Swapping residues in a minibinder for tRNA-specific adenosine deaminase

The target is tRNA-specific adenosine deaminase from Aquifex aeolicus.

Target sequence: MGKEYFLKVALREAKRAFEKGEVPVGAIIVKEGEIISKAHNSVEELKDPTAHAEMLAIKEACRRLNTKYLEGCELYVTLEPCIMCSYALVLSRIEKVIFSALDKKHGGVVSVFNILDEPTLNHRVKWEYYPLEEASELLSEFFKKLRNNII

Starting binder: DDEFWKAQLKIAREFLKNGLTSVSSEELEEAMRREFGDEEEFEKFKKYIRAHRREFFELLEKERRRLQ

The two are predicted to dock like this:
């Protein structure tokens, strides 16, 4: 199964967040071609400003694998991780993150910061920007509706 | 400076010409090494690309949308 397949699974989680009035970000963690965890943004539902899709996916994957390190795992996420989630990926020792939309305001990987490429870090998380127009469109639709008080 | 800017543009255009809609950290590093094989120049170019990453991705997005 390829990168686009996994990103589409993450996008389904993003759509679930959209339906709940959450910023529509979905994330999955994959190990050896198998999905270990799926999550979506839940900041409003949990009343937790750190309850981003990535954070929840990491926590669940660690629980399921009974480990603090996600070596050999990849994260697929519909939006570029922010600075917080980018560093959480480093702490988790995940192998790679693949994201489908740039976050020009808060992006921690390529847009605003380069956390994953910081040379002083003791673990190198690989990254890939794999654009999917549907991911960007879903985000745009959410913020348009929020601006117009529809959601 | 002028040399690094031209190399950055060349790399962005190469990704787009090869029909790639994605950019990975591995592919970017390989492309940077192709432009500057000397280790000292390569490390300087890496710092340049990191400092100008926003311009690089803006160029990729602008050209990707133009080609649609």
């Amino acid at each position: 199964m390829g990168k686009e397949y996994f990103l589409k699974v993450a996008l389904r989680e993003a759509k679930r967040a959209f339906e709940k009035g959450e910023v529509p970000v979905g994330a999955i963690i994959v190990k050896e071609g198998e999905i270990i965890s799926k999550a979506h943004n839940s900041v409003e539902e949990l009343k937790d400003p750190t309850a981003h899709a990535e954070m929840l996916a990491i926590k669940e994957a660690c629980r399921r694998l009974n480990t603090k390190y996600l070596e050999g795992c990849e994260l697929y996420v519909t939006l570029e991780p922010c600075i917080m989630c980018s560093y959480a990926l480093v702490l988790s020792r995940i192998e790679k993150v693949i994201f489908s939309a740039l976050d020009k305001k808060h992006g921690g990987v390529v847009s605003v910061f380069n956390i994953l490429d910081e040379p002083t870090l003791n673990h190198r998380v690989k990254w890939e920007y794999y654009p999917l127009e549907e991911a960007s469109e879903l985000l745009s639709e959410f913020f348009k509706k929020l601006r117009n008080n529809i959601i | 400076d002028d040399e690094f800017w031209k190399a950055q543009l060349k790399i962005a255009r190469e990704f787009l010409k090869n029909g790639l809609t994605s950019v990975s950290s591995e592919e970017l590093e390989e492309a940077m090494r192709r432009e500057f094989g000397d280790e000292e120049e390569f490390e300087k170019f890496k710092k340049y690309i990191r400092a100008h990453r926003r311009e690089f991705f803006e160029l990729l997005e602008k050209e990707r949308r133009r080609l649609q």

All structures and binding effects here are computed, not measured.

Problem: In the starting binder, our first baseline, F57 rests on target V110, W127 and Y129, E61 touches target L102 and hydrogen-bonds to Y129, and E43 has no steady contact. Is E43→Q/F57→H/E61→D worth pursuing?

Solution: No, predicted binding is far worse, and no reliable pose emerges. Polar histidine may suit that hydrophobic patch poorly, though the swaps cannot be separated.

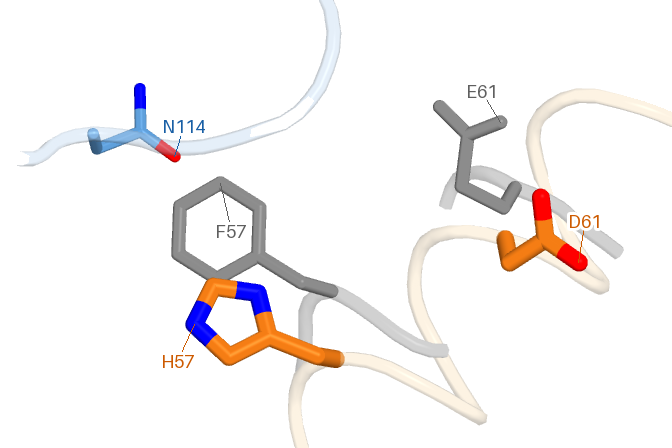
F57→H/E61→D with target N114, the old binder laid onto the new pose (old side chains gray, new orange, target blue). The close-ups each come from a single predicted structure, whose polar contacts are dashed; the description keeps to bonds found in a majority of the models.

Problem: Binder S25 hydrogen-bonds to target W127's backbone, and binder R53 lies against target V110 and N114. How does S25→M/R53→N affect binding?

Solution: Unfavourably: predicted binding suffers. M25 keeps the backbone pairing and reaches target R124 and K126, while N53 bonds to target V110's backbone. Losing serine's side-chain hydrogen bond may contribute.

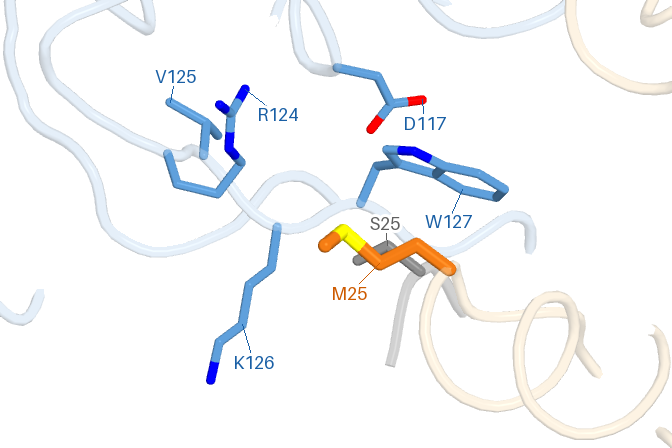
S25→M near target R124, K126 and W127.

Problem: Binder T21 grazes target Y129 and P131, S22 hydrogen-bonds to target E128, and R53 contacts target V110 and N114. Would T21→D/S22→Y/R53→L help or hurt?

Solution: It is predicted to hurt. L53 adds contact with target W127, but Y22 retains only target Y130, and binder E61 loses its contacts. The lost hydrogen bonds may outweigh the extra packing.

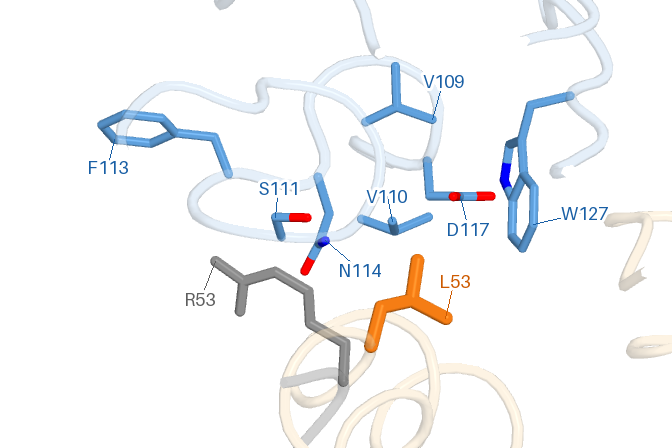
R53→L near target V110, N114 and W127.

Problem: Binder V23 touches target W127 and pairs backbones with Y129, S24 contacts target E128, and Q68 brushes target E133. Is V23→W/S24→R/Q68→S worth pursuing?

Solution: No, it is expected to bind far worse, and its placement is uncertain. Bulky side chains may disrupt the close approach that backbone pairing needs.

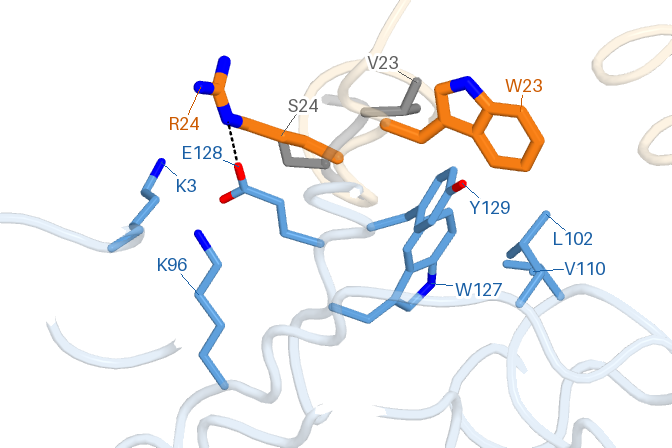
V23→W/S24→R near target W127, E128 and Y129.

Problem: Binder V23 sits against target W127, and binder R50 against target N114. What is the effect of V23→M/R50→S?

Solution: Very unfavourable: computed binding falls sharply, with no trustworthy pose. Both designs replacing V23 fare badly, suggesting that compact valine fits here, although neither isolates it.

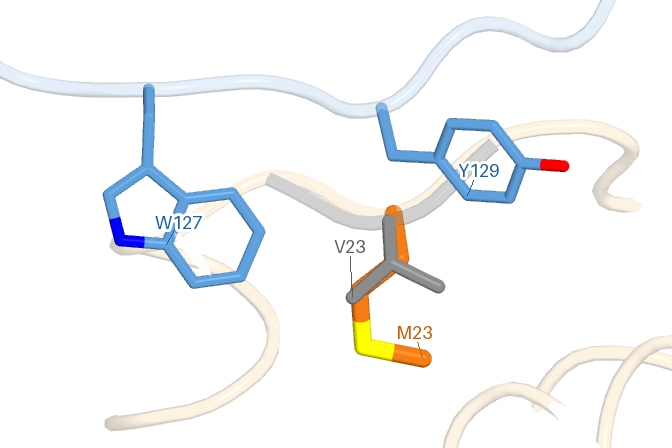
V23→M near target W127 and Y129.

Problem: Binder T21 skims target Y129 and P131, while binder E43 and R65 make no lasting contact. Would T21→K/E43→Q/R65→K help or hurt?

Solution: It helps in the prediction and becomes the baseline. K21 only grazes target Y130 and P131, and the other two stay unengaged, so contacts do not explain the gain.

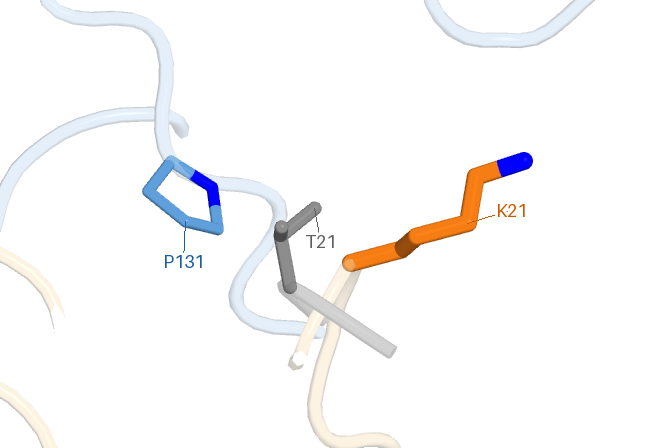
T21→K near target P131.

Problem: Binder S22 hydrogen-bonds to target E128, L28 rests on target W127, and E61 hydrogen-bonds to target Y129. Is S22→Y/L28→I/E61→W worth pursuing?

Solution: No, modelled binding is far worse, and the binder cannot be placed reliably. Large rings may be unable to reproduce those two hydrogen bonds.

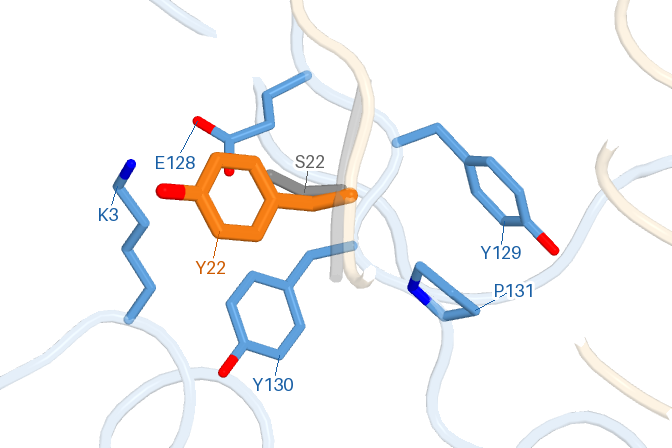
S22→Y near target E128 and Y130.

Problem: Binder K21 brushes target Y130 and P131, R54 now only skims target V110, S111 and V112, and G37 has no steady partner. How does K21→T/G37→K/R54→K affect binding?

Solution: Unfavourably: predicted binding declines. T21 and K54 touch only lightly, and K37 stays unengaged. Binder R64 loses its salt bridge to target E133, but hydrogen bonds appear elsewhere, leaving the cause unclear.

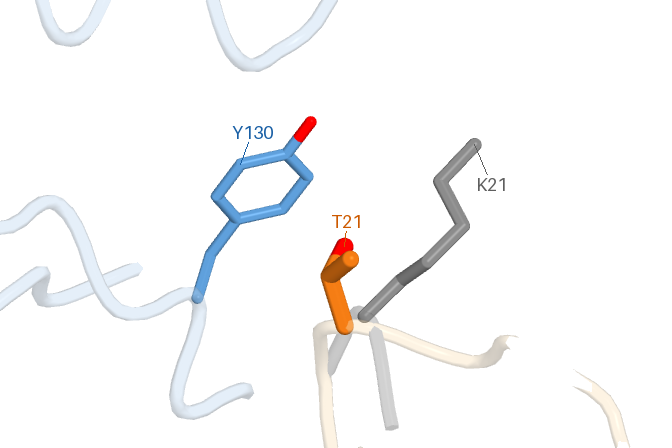
K21→T near target Y130.

Problem: Binder K21 and R54 touch the target lightly, whereas S22 contacts target E128 and Y130. Would K21→I/S22→Y/R54→Y help or hurt?

Solution: It is predicted to hurt badly, leaving no dependable pose. Every design carrying Y22 has lost ground, hinting that small serine suits this position.

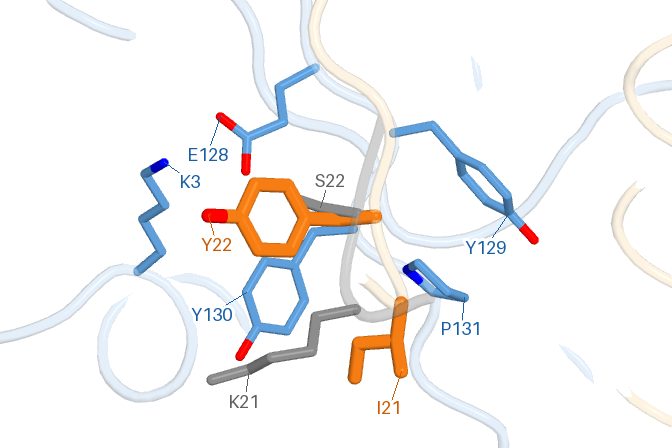
K21→I/S22→Y near target E128, Y130 and P131.

Problem: Binder S24 contacts target E128, and binder R50 touches target N114 and salt-bridges to E118. Is S24→Y/R50→N worth pursuing?

Solution: No, expected binding is far worse. N50 only grazes target N114. Y24 leans on target K96, which loses its salt bridge to binder E26, so the ring may be crowding this area.

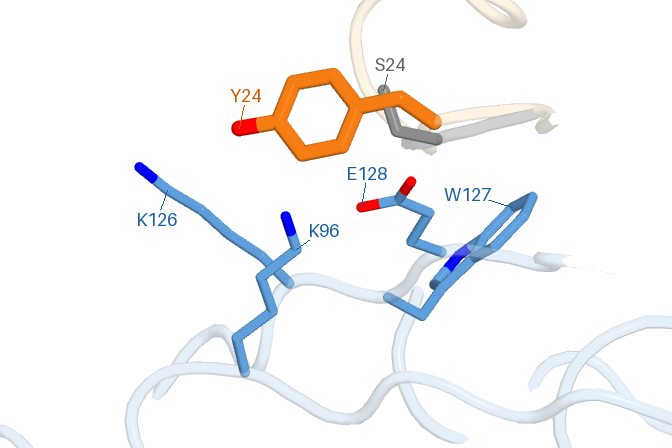
S24→Y near target K96, K126 and E128.

Problem: Binder R54 skims target V110 through V112, E61 contacts target L102 and Y129, and Q68 now rests on target E133. What does R54→L/E61→Y/Q68→H do to binding?

Solution: Predicted binding suffers greatly. L54 meets target K104 and S111, H68 disengages, and Y61 shifts to target P131 and E133. Abandoning target Y129 is a plausible cost.

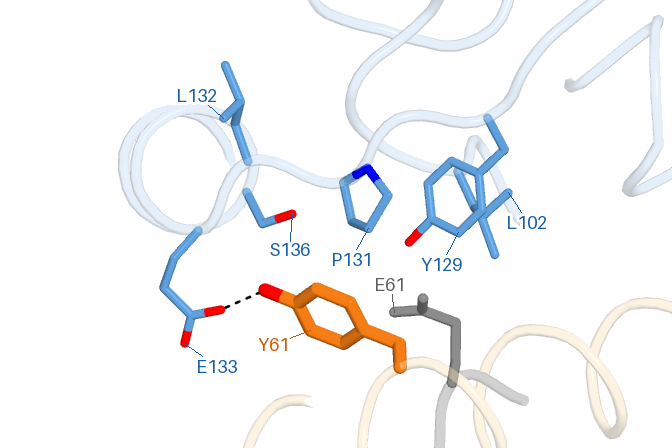
E61→Y near target Y129, P131 and E133.

Problem: Binder F36 has no steady contact, R53 lies on target V110 and N114, and E61 engages target L102 and Y129. Would F36→Y/R53→S/E61→D help or hurt?

Solution: It helps predicted binding and becomes the baseline. S53 hydrogen-bonds to target N114 and V110's backbone, D61 keeps the bond to target Y129, and binder R54 pairs backbones with target V110. Y36 remains unengaged. Shorter side chains may let the helix settle closer. D61 also appeared in the first design, so it probably did not cause that loss alone.

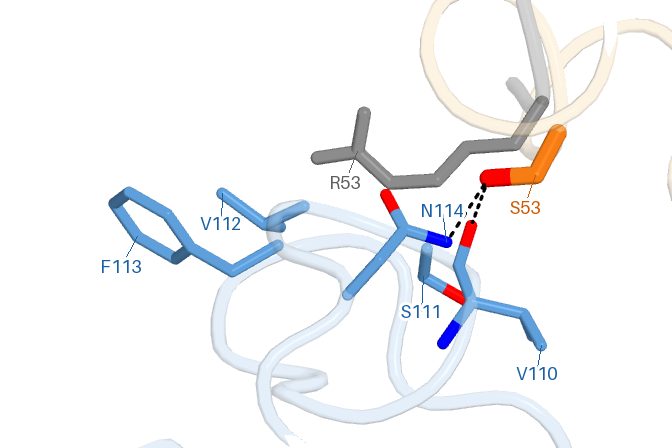
R53→S near target V110 and N114.

Problem: Binder K21 now rests on target Y130, S25 hydrogen-bonds to target W127, and D61 to target Y129. Is K21→W/S25→Y/D61→L worth pursuing?

Solution: No, computed binding is far worse, without a credible pose. Replacing two small hydrogen-bonding side chains may remove important anchors.

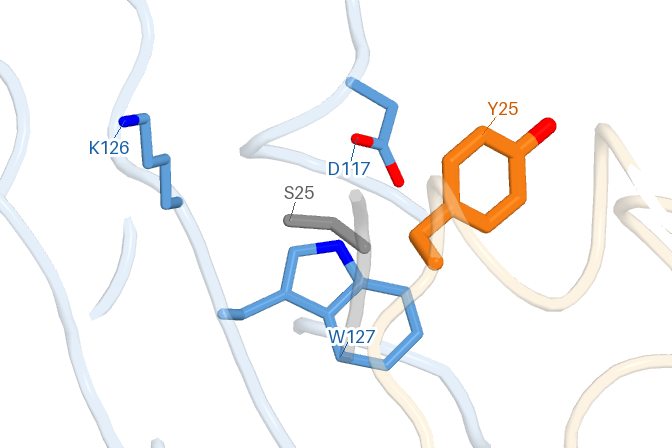
S25→Y near target D117, K126 and W127.

Problem: Binder R54's side chain now hydrogen-bonds to the backbone of target K104 and S111, while binder M32 has no lasting contact. How does M32→T/R54→K affect binding?

Solution: Unfavourably: modelled binding weakens. K54 keeps the backbone pairing with target V110 but loses both side-chain bonds. That need not be the cause, since T32, though unengaged, could unsettle its helix.

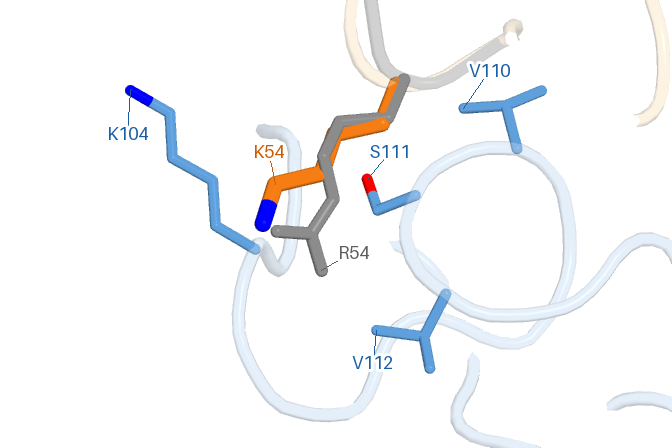
R54→K near target K104, V110 and S111.

Problem: Binder E26 salt-bridges to target K96 and K126, R50 touches target N114, and R54 bonds to target K104, V110 and S111. Would E26→D/R50→N/R54→D help or hurt?

Solution: Neither, really: predicted binding is about the same, and the baseline stays. D26 keeps the bridge to target K126, N50 touches target N114, and D54 still pairs with target V110. The arginine's side-chain bonds at 54 seem dispensable, casting suspicion on M32→T in the previous design.

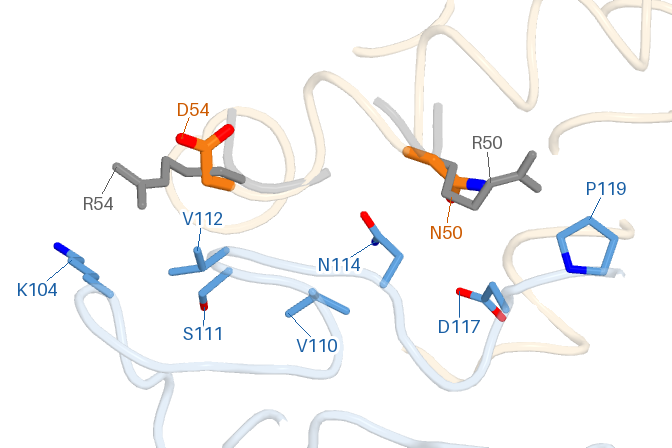
R50→N/R54→D near target V110, S111 and N114.

Problem: Neither binder G37, in a loop, nor binder L60, in the third helix, contacts the target steadily. Is G37→P/L60→Y worth pursuing?

Solution: Yes, it is predicted to bind better and becomes the baseline. Y60 lies against target Y129, and binder R64 regains its salt bridge to target E133. Aromatic packing may help, as may loop stiffening by P37, which makes no steady contact.

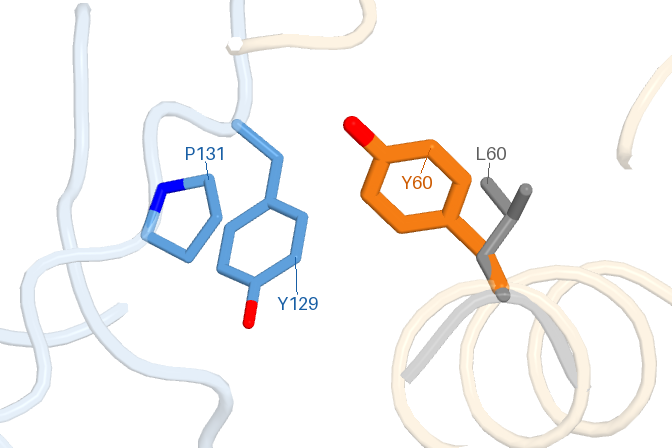
L60→Y near target Y129 and P131.

Problem: Binder F57 covers target L102, V110, W127 and Y129, and binder D61 hydrogen-bonds to target Y129. What is the effect of F57→Q/D61→L?

Solution: Unfavourable: predicted binding suffers. Q57 loses target W127, L61 touches target Y129 and P131 without the hydrogen bond, and binder Y60 slips off target Y129. Poorer aromatic packing and the missing bond may both matter.

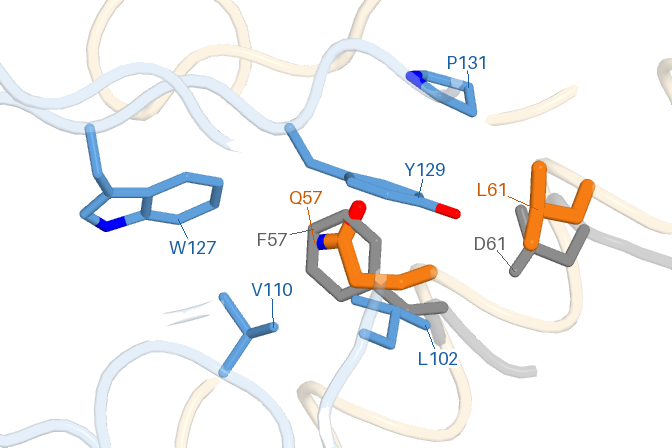
F57→Q/D61→L near target L102, V110, W127 and Y129.

The best design carries T21→K/F36→Y/G37→P/E43→Q/R53→S/L60→Y/E61→D/R65→K and is predicted to bind far better than the start, with a confidently modelled interface.

Final binder: DDEFWKAQLKIAREFLKNGLKSVSSEELEEAMRREYPDEEEFQKFKKYIRAHSREFFELYDKERKRLQ

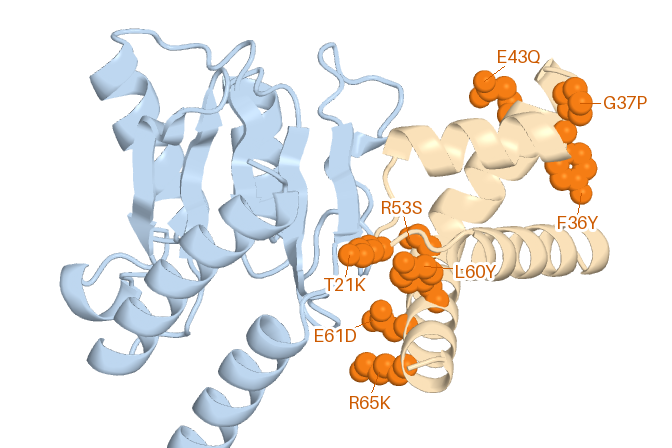
The final complex, with the target pale blue, the binder pale orange and changed side chains as orange spheres.

The predictions favour small residues at binder positions 22 to 25, along the target strand from W127 to Y129. Binder V23 and S25 pair with its backbone, S22 hydrogen-bonds to target E128, and an acidic residue at 26 meets a target lysine. Binder L28 adds hydrophobic contact with target W127.

On the binder's third helix, they favour aromatic F57 on the hydrophobic patch, Y60 beside target Y129, and short hydrogen-bonding residues at 53 and 61, with R64 reaching target E133. Binder positions 50 and 54 can accept some smaller polar residues. The predictions discourage bulk at 22 to 25, polar replacements at 57, and aromatic or hydrophobic residues at 61. Because every design combines swaps, each single-position preference remains an inference.